Designing a minibinder against an Aeropyrum Trm112 family protein

A tyrosine on a helix is the landmark of this site on the Aeropyrum Trm112 family protein, where it shares the surface with several methionines and a few charged side chains. The starting design was a helical minibinder of 92 residues. All structures and binding outcomes here are predictions from computed complexes, and none was measured.

Target sequence: MVRYYHIEMLACPECRNPRLILYVVREKRGAMPPQPERLKCRRWCYLFDRPASTVPLSTCVSSCVERDIEEGVLVCPACGRWYPIVEGIPVMMDDKYRDPERDREIASRLAGHVPEWVKLRAVAPVPLEPREAGEG

Starting binder: MRSEEELREKFYKLYDKIMDELKESGDEDEEFEYDDDVEDFVVDIFVRIIKTHKKVTDKLINEMVGMLLSIFPGFDNEDRLKDEILSFLKRN

Predicted structure:
Amino acid sequence: MVRYYHIEMLACPECRNPRLILYVVREKRGAMPPQPERLKCRRWCYLFDRPASTVPLSTCVSSCVERDIEEGVLVCPACGRWYPIVEGIPVMMDDKYRDPERDREIASRLAGHVPEWVKLRAVAPVPLEPREAGEG
Amino acid sequence: MRSEEELREKFYKLYDKIMDELKESGDEDEEFEYDDDVEDFVVDIFVRIIKTHKKVTDKLINEMVGMLLSIFPGFDNEDRLKDEILSFLKRN
């Protein structure tokens, strides 16, 4: 299960941008990791969306480390590519291995659960907001 | 029927081999300052990917490669990672 403190390990596999946008659709409470005081983020706190240095370790232990991310999306702000988190697995596949039909299916399930500001950025390789069939 | 412990042990060996290749490439003149938490995360994800797939497929391998390239973006040769993972899975 991916957790918030794992996200800073991930970069865009297409353009190598080390800072992604995370939006969580669904999470659940998981087990306390062993030695949670060792799980210090170095750069960015994806739970509170601010520099890691501004978040006390006690807040990380009480508020973050037990959260399993079940469903969500990662968006590269540099190239606009999005990567779904499906059943706790971030699917970090570059374009040559992506399936447009599968991406459209995932996007159609996410569209109602993801805010507009994320959808405006999540445009490649298939837009996260699917086009309406009635659009003229 | 492999136990989860056996799967983890195998994937720890794969991780070590991948780290050795990254060091040999010279793209690692910057230290990878990944601690045990990075290794554990990668192994946990690989175990989960294997358990959700019934057999070794191109899709499974591509998910594992994508995860590695996301964590180790300095590695330029994804076909090398794919071959290493495939070779490892065929032996085990």

Each variant was compared with the parent sequence, meaning the best design up to that point. Mutated residues always belong to the binder, and the residues they touched belong to the target.

1. D37N/F41L/E78D. In helix 3, Asp37 lay against Leu39, and Phe41 against Val2, His6 and Met9. Glu78, in helix 5, formed a salt bridge with Lys96 and a hydrogen bond with Tyr97, close to the like-charged Asp94. The variant was predicted to bind far worse and had no reliable placement. Leucine may cover too little of the hydrophobic patch, and aspartate may not reach Lys96, but the effects could not be separated.

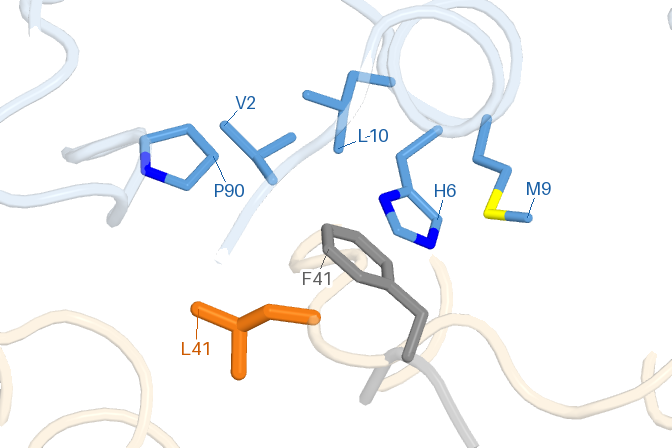
F41L beside target Val2, His6 and Met9, with the old side chain in gray, the new one in orange and target residues in blue. Only one of the repeated predictions is pictured each time, with dashes for its possible hydrogen bonds; the discussion ignores those that don't recur across predictions.

2. R48N/N62Y. Arg48, in helix 3, hydrogen-bonded to the Glu87 backbone and leaned on Ile89, while Asn62, in helix 4, rested against Tyr97. These mutations were predicted to weaken binding greatly, leaving the complex ill defined. Asparagine lacks arginine's reach, and a second tyrosine ring could have crowded Tyr97.

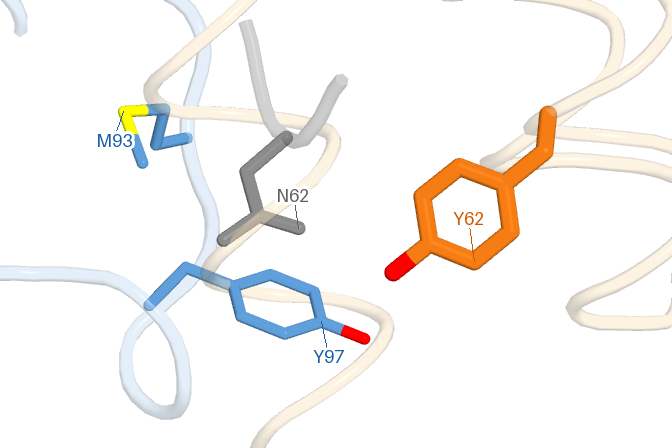
N62Y with target Met93 and Tyr97.

3. R48D/I49T/I71F. Arg48 and its neighbor Ile49 both contacted Ile89, and Ile71, in helix 4, met Leu10. This combination was predicted to bind much worse, with no dependable binding mode. It plausibly stripped nonpolar cover from Ile89, put a negative charge near Glu87 and overfilled the space beside Leu10.

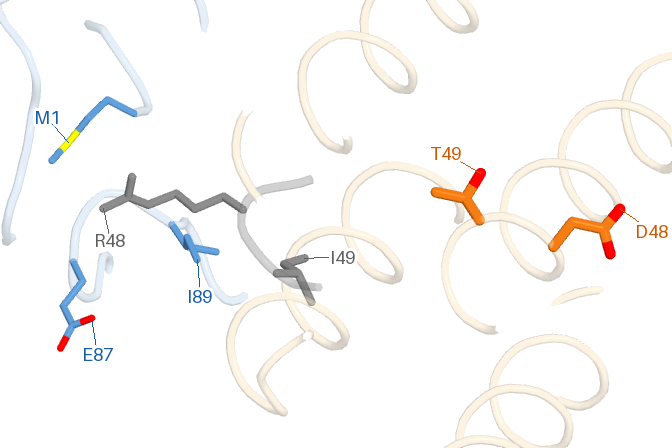
R48D and I49T with target Met1, Glu87 and Ile89.

4. R48M/S70F/K82V. Besides Arg48, this changed Lys82, which grazed Tyr97, and Ser70 in helix 4. The serine sat against Met92 and hydrogen-bonded to the Ala11 backbone through both its main chain and side chain. Binding was predicted to weaken sharply, and the binder's position became uncertain. Phenylalanine has no hydroxyl and probably fits poorly so near the target backbone, although the other mutations may have contributed.

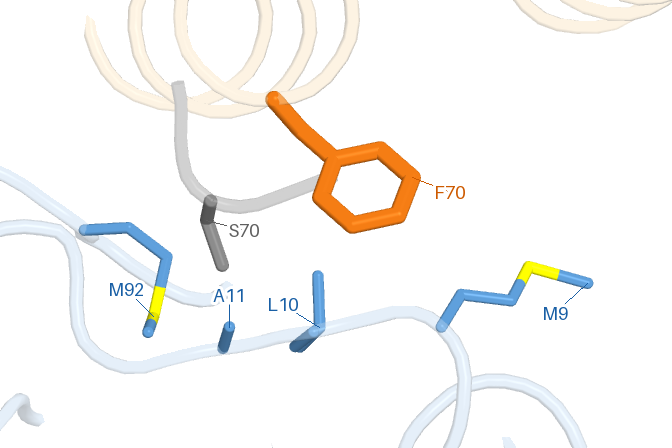
S70F with target Leu10, Ala11 and Met92.

5. E33I/N62G. Glu33, in helix 2, brushed Arg42, and Asn62 lay against Tyr97. The variant was predicted to bind better and became the parent sequence. Ile33 made no lasting contact, and Gly62 only skimmed Met93 and Tyr97. Elsewhere, binder Ile61 and Val65 closed onto Tyr97 and binder Lys59 settled against Arg102, while binder Glu78 lost its hydrogen bond to Tyr97. Removing the side chain at 62 may have let helix 4 approach the ring, though neither mutation was tested alone.

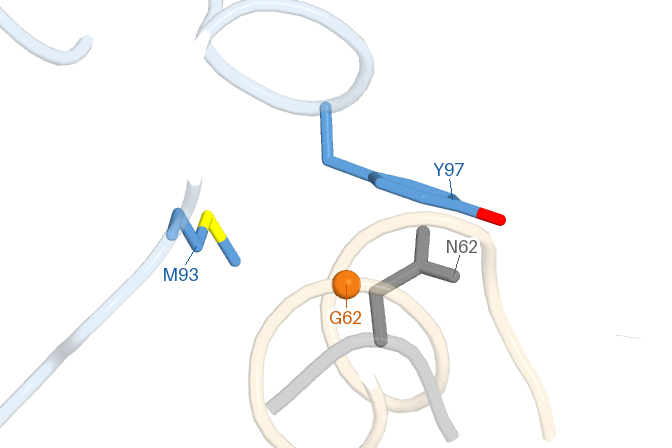
N62G with target Met93 and Tyr97.

6. F32E. Phe32, in helix 2, contacted Glu8 and Arg43. This single mutation was predicted to weaken binding severely, and no trustworthy arrangement emerged. The new carboxylate may have been repelled by Glu8, or the binder may need a hydrophobic residue here to hold its shape.

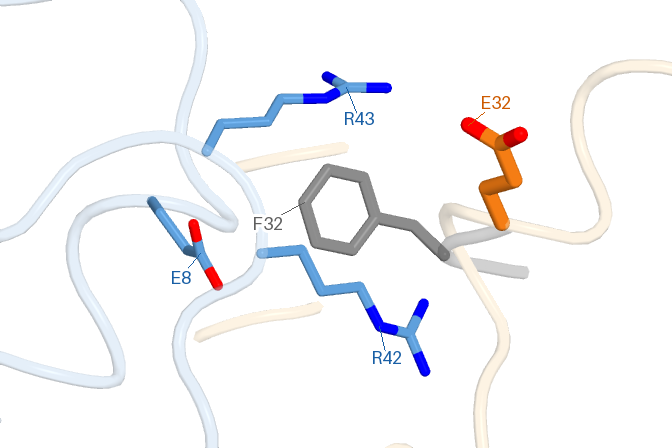
F32E with target Glu8, Arg42 and Arg43.

7. G66Y/L69T/E78N. In helix 4, Gly66 lightly touched Pro13, Met92 and Met93, and Leu69 lay against Pro13 and Asp94. Glu78 was still near Asp94. The result was predicted to bind far worse, without a credible placement. Any relief of charge repulsion was probably outweighed by a large ring in a tight gap or by poorer cover for Pro13.

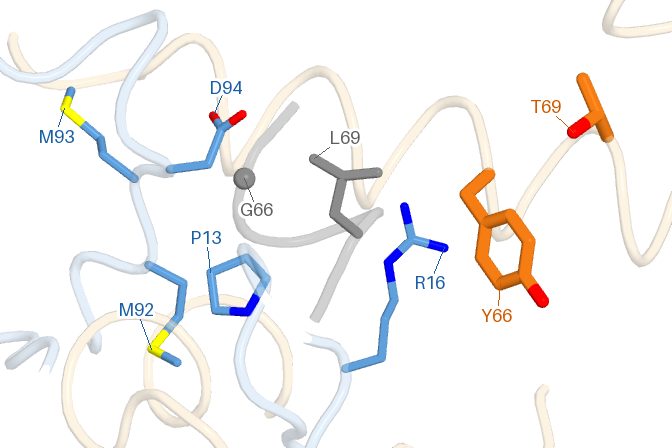
G66Y and L69T with target Pro13, Met92, Met93 and Asp94.

8. F41W. Phe41 covered Val2, His6 and Met9. With tryptophan, the binder was predicted to bind about as well, so the parent sequence stayed. Trp41 kept those contacts and added a hydrogen bond to His6. The patch apparently accepts either ring, and the extra bond brought no clear benefit.

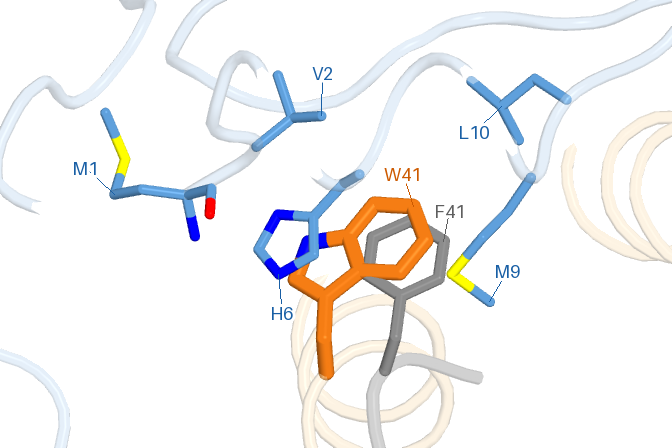
F41W with target Val2, His6 and Met9.

9. V38A/S70M. Val38, in helix 3, rested on Met9, and Ser70 held the Ala11 backbone. The pair was predicted to weaken binding greatly, and the modeled complex was unreliable. As in variant 4, a larger nonpolar residue replaced the serine, which suggests that its size or hydroxyl matters. Alanine may also have left Met9 less covered.

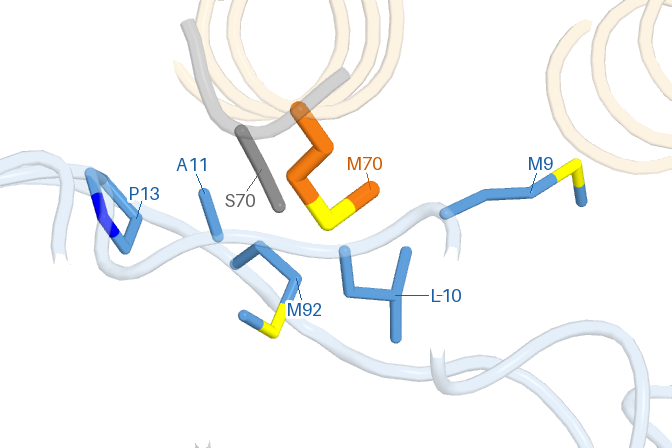
S70M with target Met9, Ala11 and Met92.

10. D37S/R48Y/F75W. Asp37 contacted Leu39, Arg48 leaned on Ile89, and Phe75, in a loop, grazed Arg16. Binding was predicted to stay about the same, and the mutations were not kept. Ser37 brushed Met9, Tyr48 maintained the Ile89 contact, and the Trp75 backbone hydrogen-bonded to Arg16. In this background, position 48 evidently did not need a positive charge.

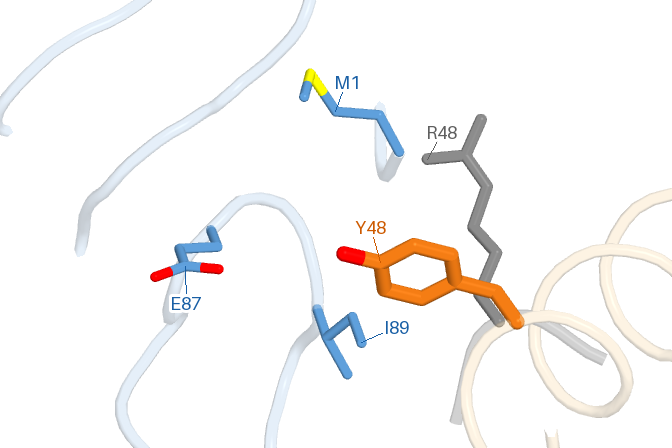
R48Y with target Met1, Glu87 and Ile89.

11. I45F. Ile45, in helix 3, sat against Ile89 and Pro90. The variant was predicted to bind much worse and could not be placed with confidence. The likeliest reading is that a rigid aromatic ring was too large for the space against this loop.

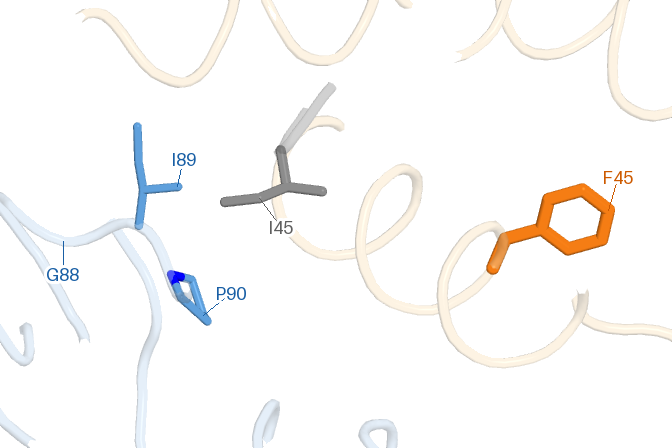
I45F with target Gly88, Ile89 and Pro90.

12. R48F/E63Q/K82M. Arg48 contacted Ile89, Glu63 in helix 4 lay along Val91 and Met93, and Lys82 skimmed Tyr97. Together the mutations were predicted to weaken binding drastically. The binder shifted, leaving Phe48 and Gln63 without steady partners, while Met82 still brushed Tyr97. Binder Lys59, Val65 and Leu69 also lost their hold on Arg102, Tyr97 and Pro13, respectively. Since the similar Tyr48 had been tolerated, ring size alone seems an unlikely cause.

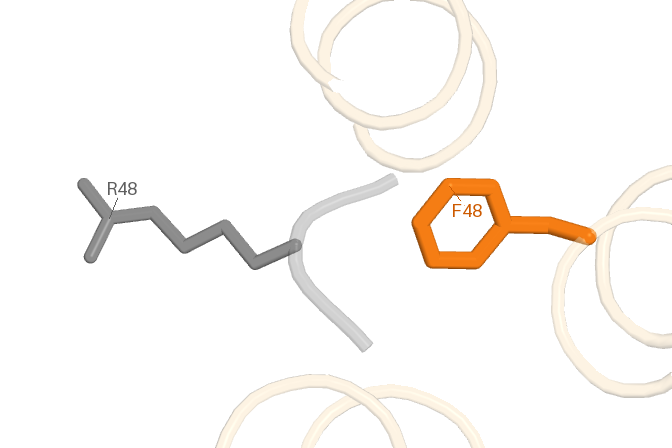
Close-up of R48F, with no target residue drawn.

13. F32L. Phe32 lay against Glu8 and Arg43. Leucine here was predicted to strengthen binding, making this the parent sequence. Leu32 had no steady target contact, and binder Ile45 and Met67 drew away from Ile89 and Met92, respectively. The contacts do not explain the gain. Taken with F32E, it suggests that nonpolar character mattered more here than touching the target.

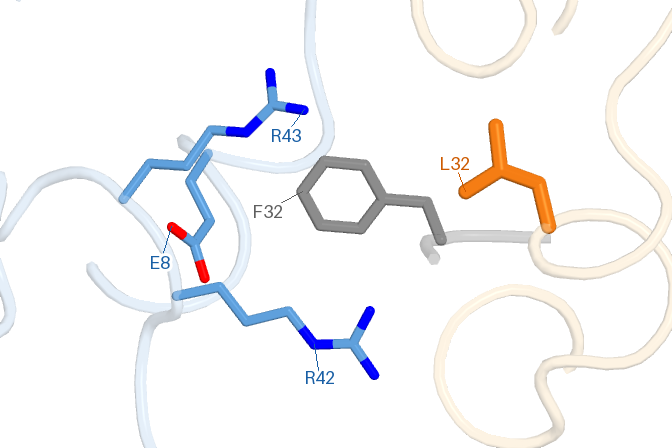
F32L with target Glu8, Arg42 and Arg43.

14. I61N/E63R/E78R. Ile61 rested on Tyr97, Glu63 on Val91 and Met93, and Glu78 faced the like-charged Asp94. The variant was predicted to bind worse. Arg78 did form a salt bridge with Asp94, and Arg63 kept the old contacts, but Asn61 only grazed Tyr97. Binder Lys59 also left Met93, and its charge sat close to that of Arg102. These costs may have exceeded the value of an exposed salt bridge.

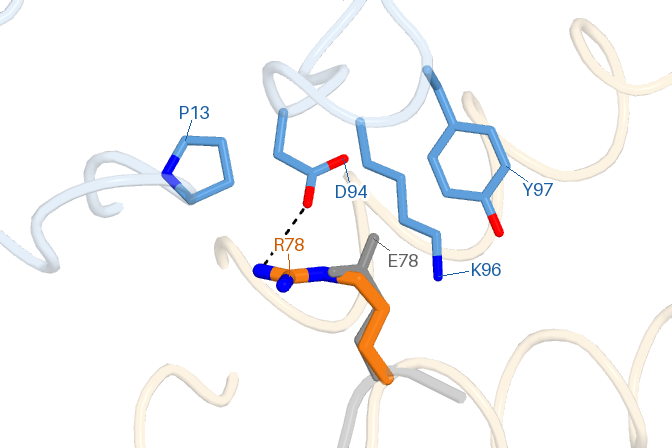
E78R with target Asp94, Lys96 and Tyr97.

15. E39M/I45T/I71V. Glu39, in helix 3, had no steady target contact, Ile45 now only brushed Gly88 and Pro90, and Ile71 met Leu10. This set was predicted to bind better and was carried forward. Met39 stayed clear of the target, Thr45 skimmed Pro90, and Val71 lightly touched Met9 and Leu10. Binder Phe41 gained a contact with Leu10. Smaller side chains may have let that ring seat more fully, consistent with the losses seen with I45F and the variant containing I71F, but no one mutation can be credited.

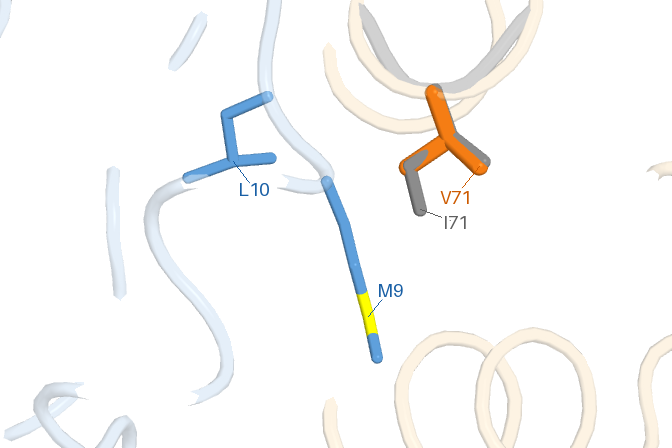
I71V with target Met9 and Leu10.

16. M67L/R91E. Met67, in helix 4, lay against Leu10 and Pro90, while binder Arg91, in helix 5, had no lasting contact. The variant was predicted to bind about equally well and was not adopted. Leu67 only grazed Leu10 and Met92, and Glu91 remained off the interface. Position 67 seemed to tolerate a shorter hydrophobic side chain.

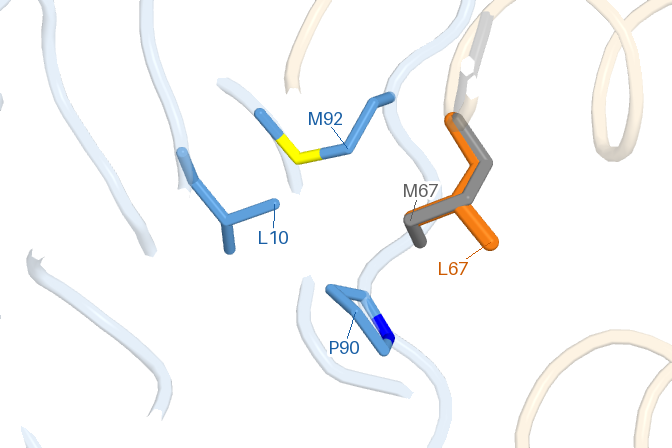
M67L with target Leu10, Pro90 and Met92.

The best design was variant 15, carrying F32L/E33I/E39M/I45T/N62G/I71V. It had a confidently modeled interface and was predicted to bind far better than the starting design.

Final binder: MRSEEELREKFYKLYDKIMDELKESGDEDEELIYDDDVMDFVVDTFVRIIKTHKKVTDKLIGEMVGMLLSVFPGFDNEDRLKDEILSFLKRN

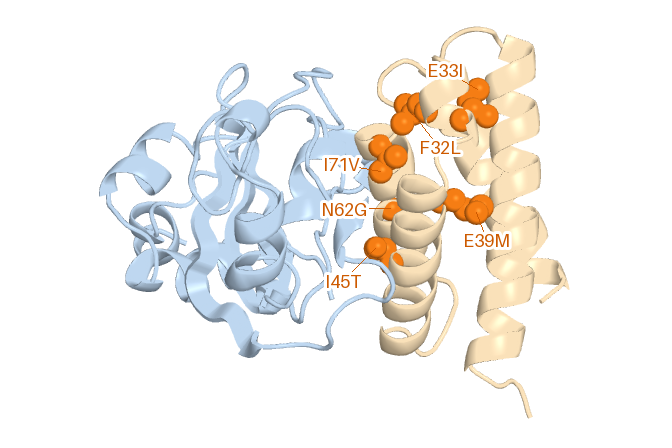
The final complex, with the target in pale blue, the binder in pale orange and side chains that differ from the start as orange spheres.

For this target, the predictions favored a largely hydrophobic face on binder helices 3 and 4. An aromatic residue at 41, supported by Val38, covered the target patch of Val2, His6, Met9 and Leu10. Binder Arg48 and Ile49 covered target Ile89, Ile61 and Val65 met target Tyr97, and Leu69 met target Pro13. Ser70 supplied hydrogen bonds to the target's Ala11 backbone. At the edges, binder Asp35 and Asp79 paired with target Arg42 and Lys96.

The predictions also favored small residues at binder positions 45, 62, 66, 70 and 71, and leucine at 32. The clearest things to avoid were phenylalanine at 45 and glutamate at 32, each tested alone. Bulk at the other small positions, and polar replacements at 49, 61 or 69, looked unfavorable too, though only in combinations. An added hydrogen bond or salt bridge did not guarantee better predicted binding.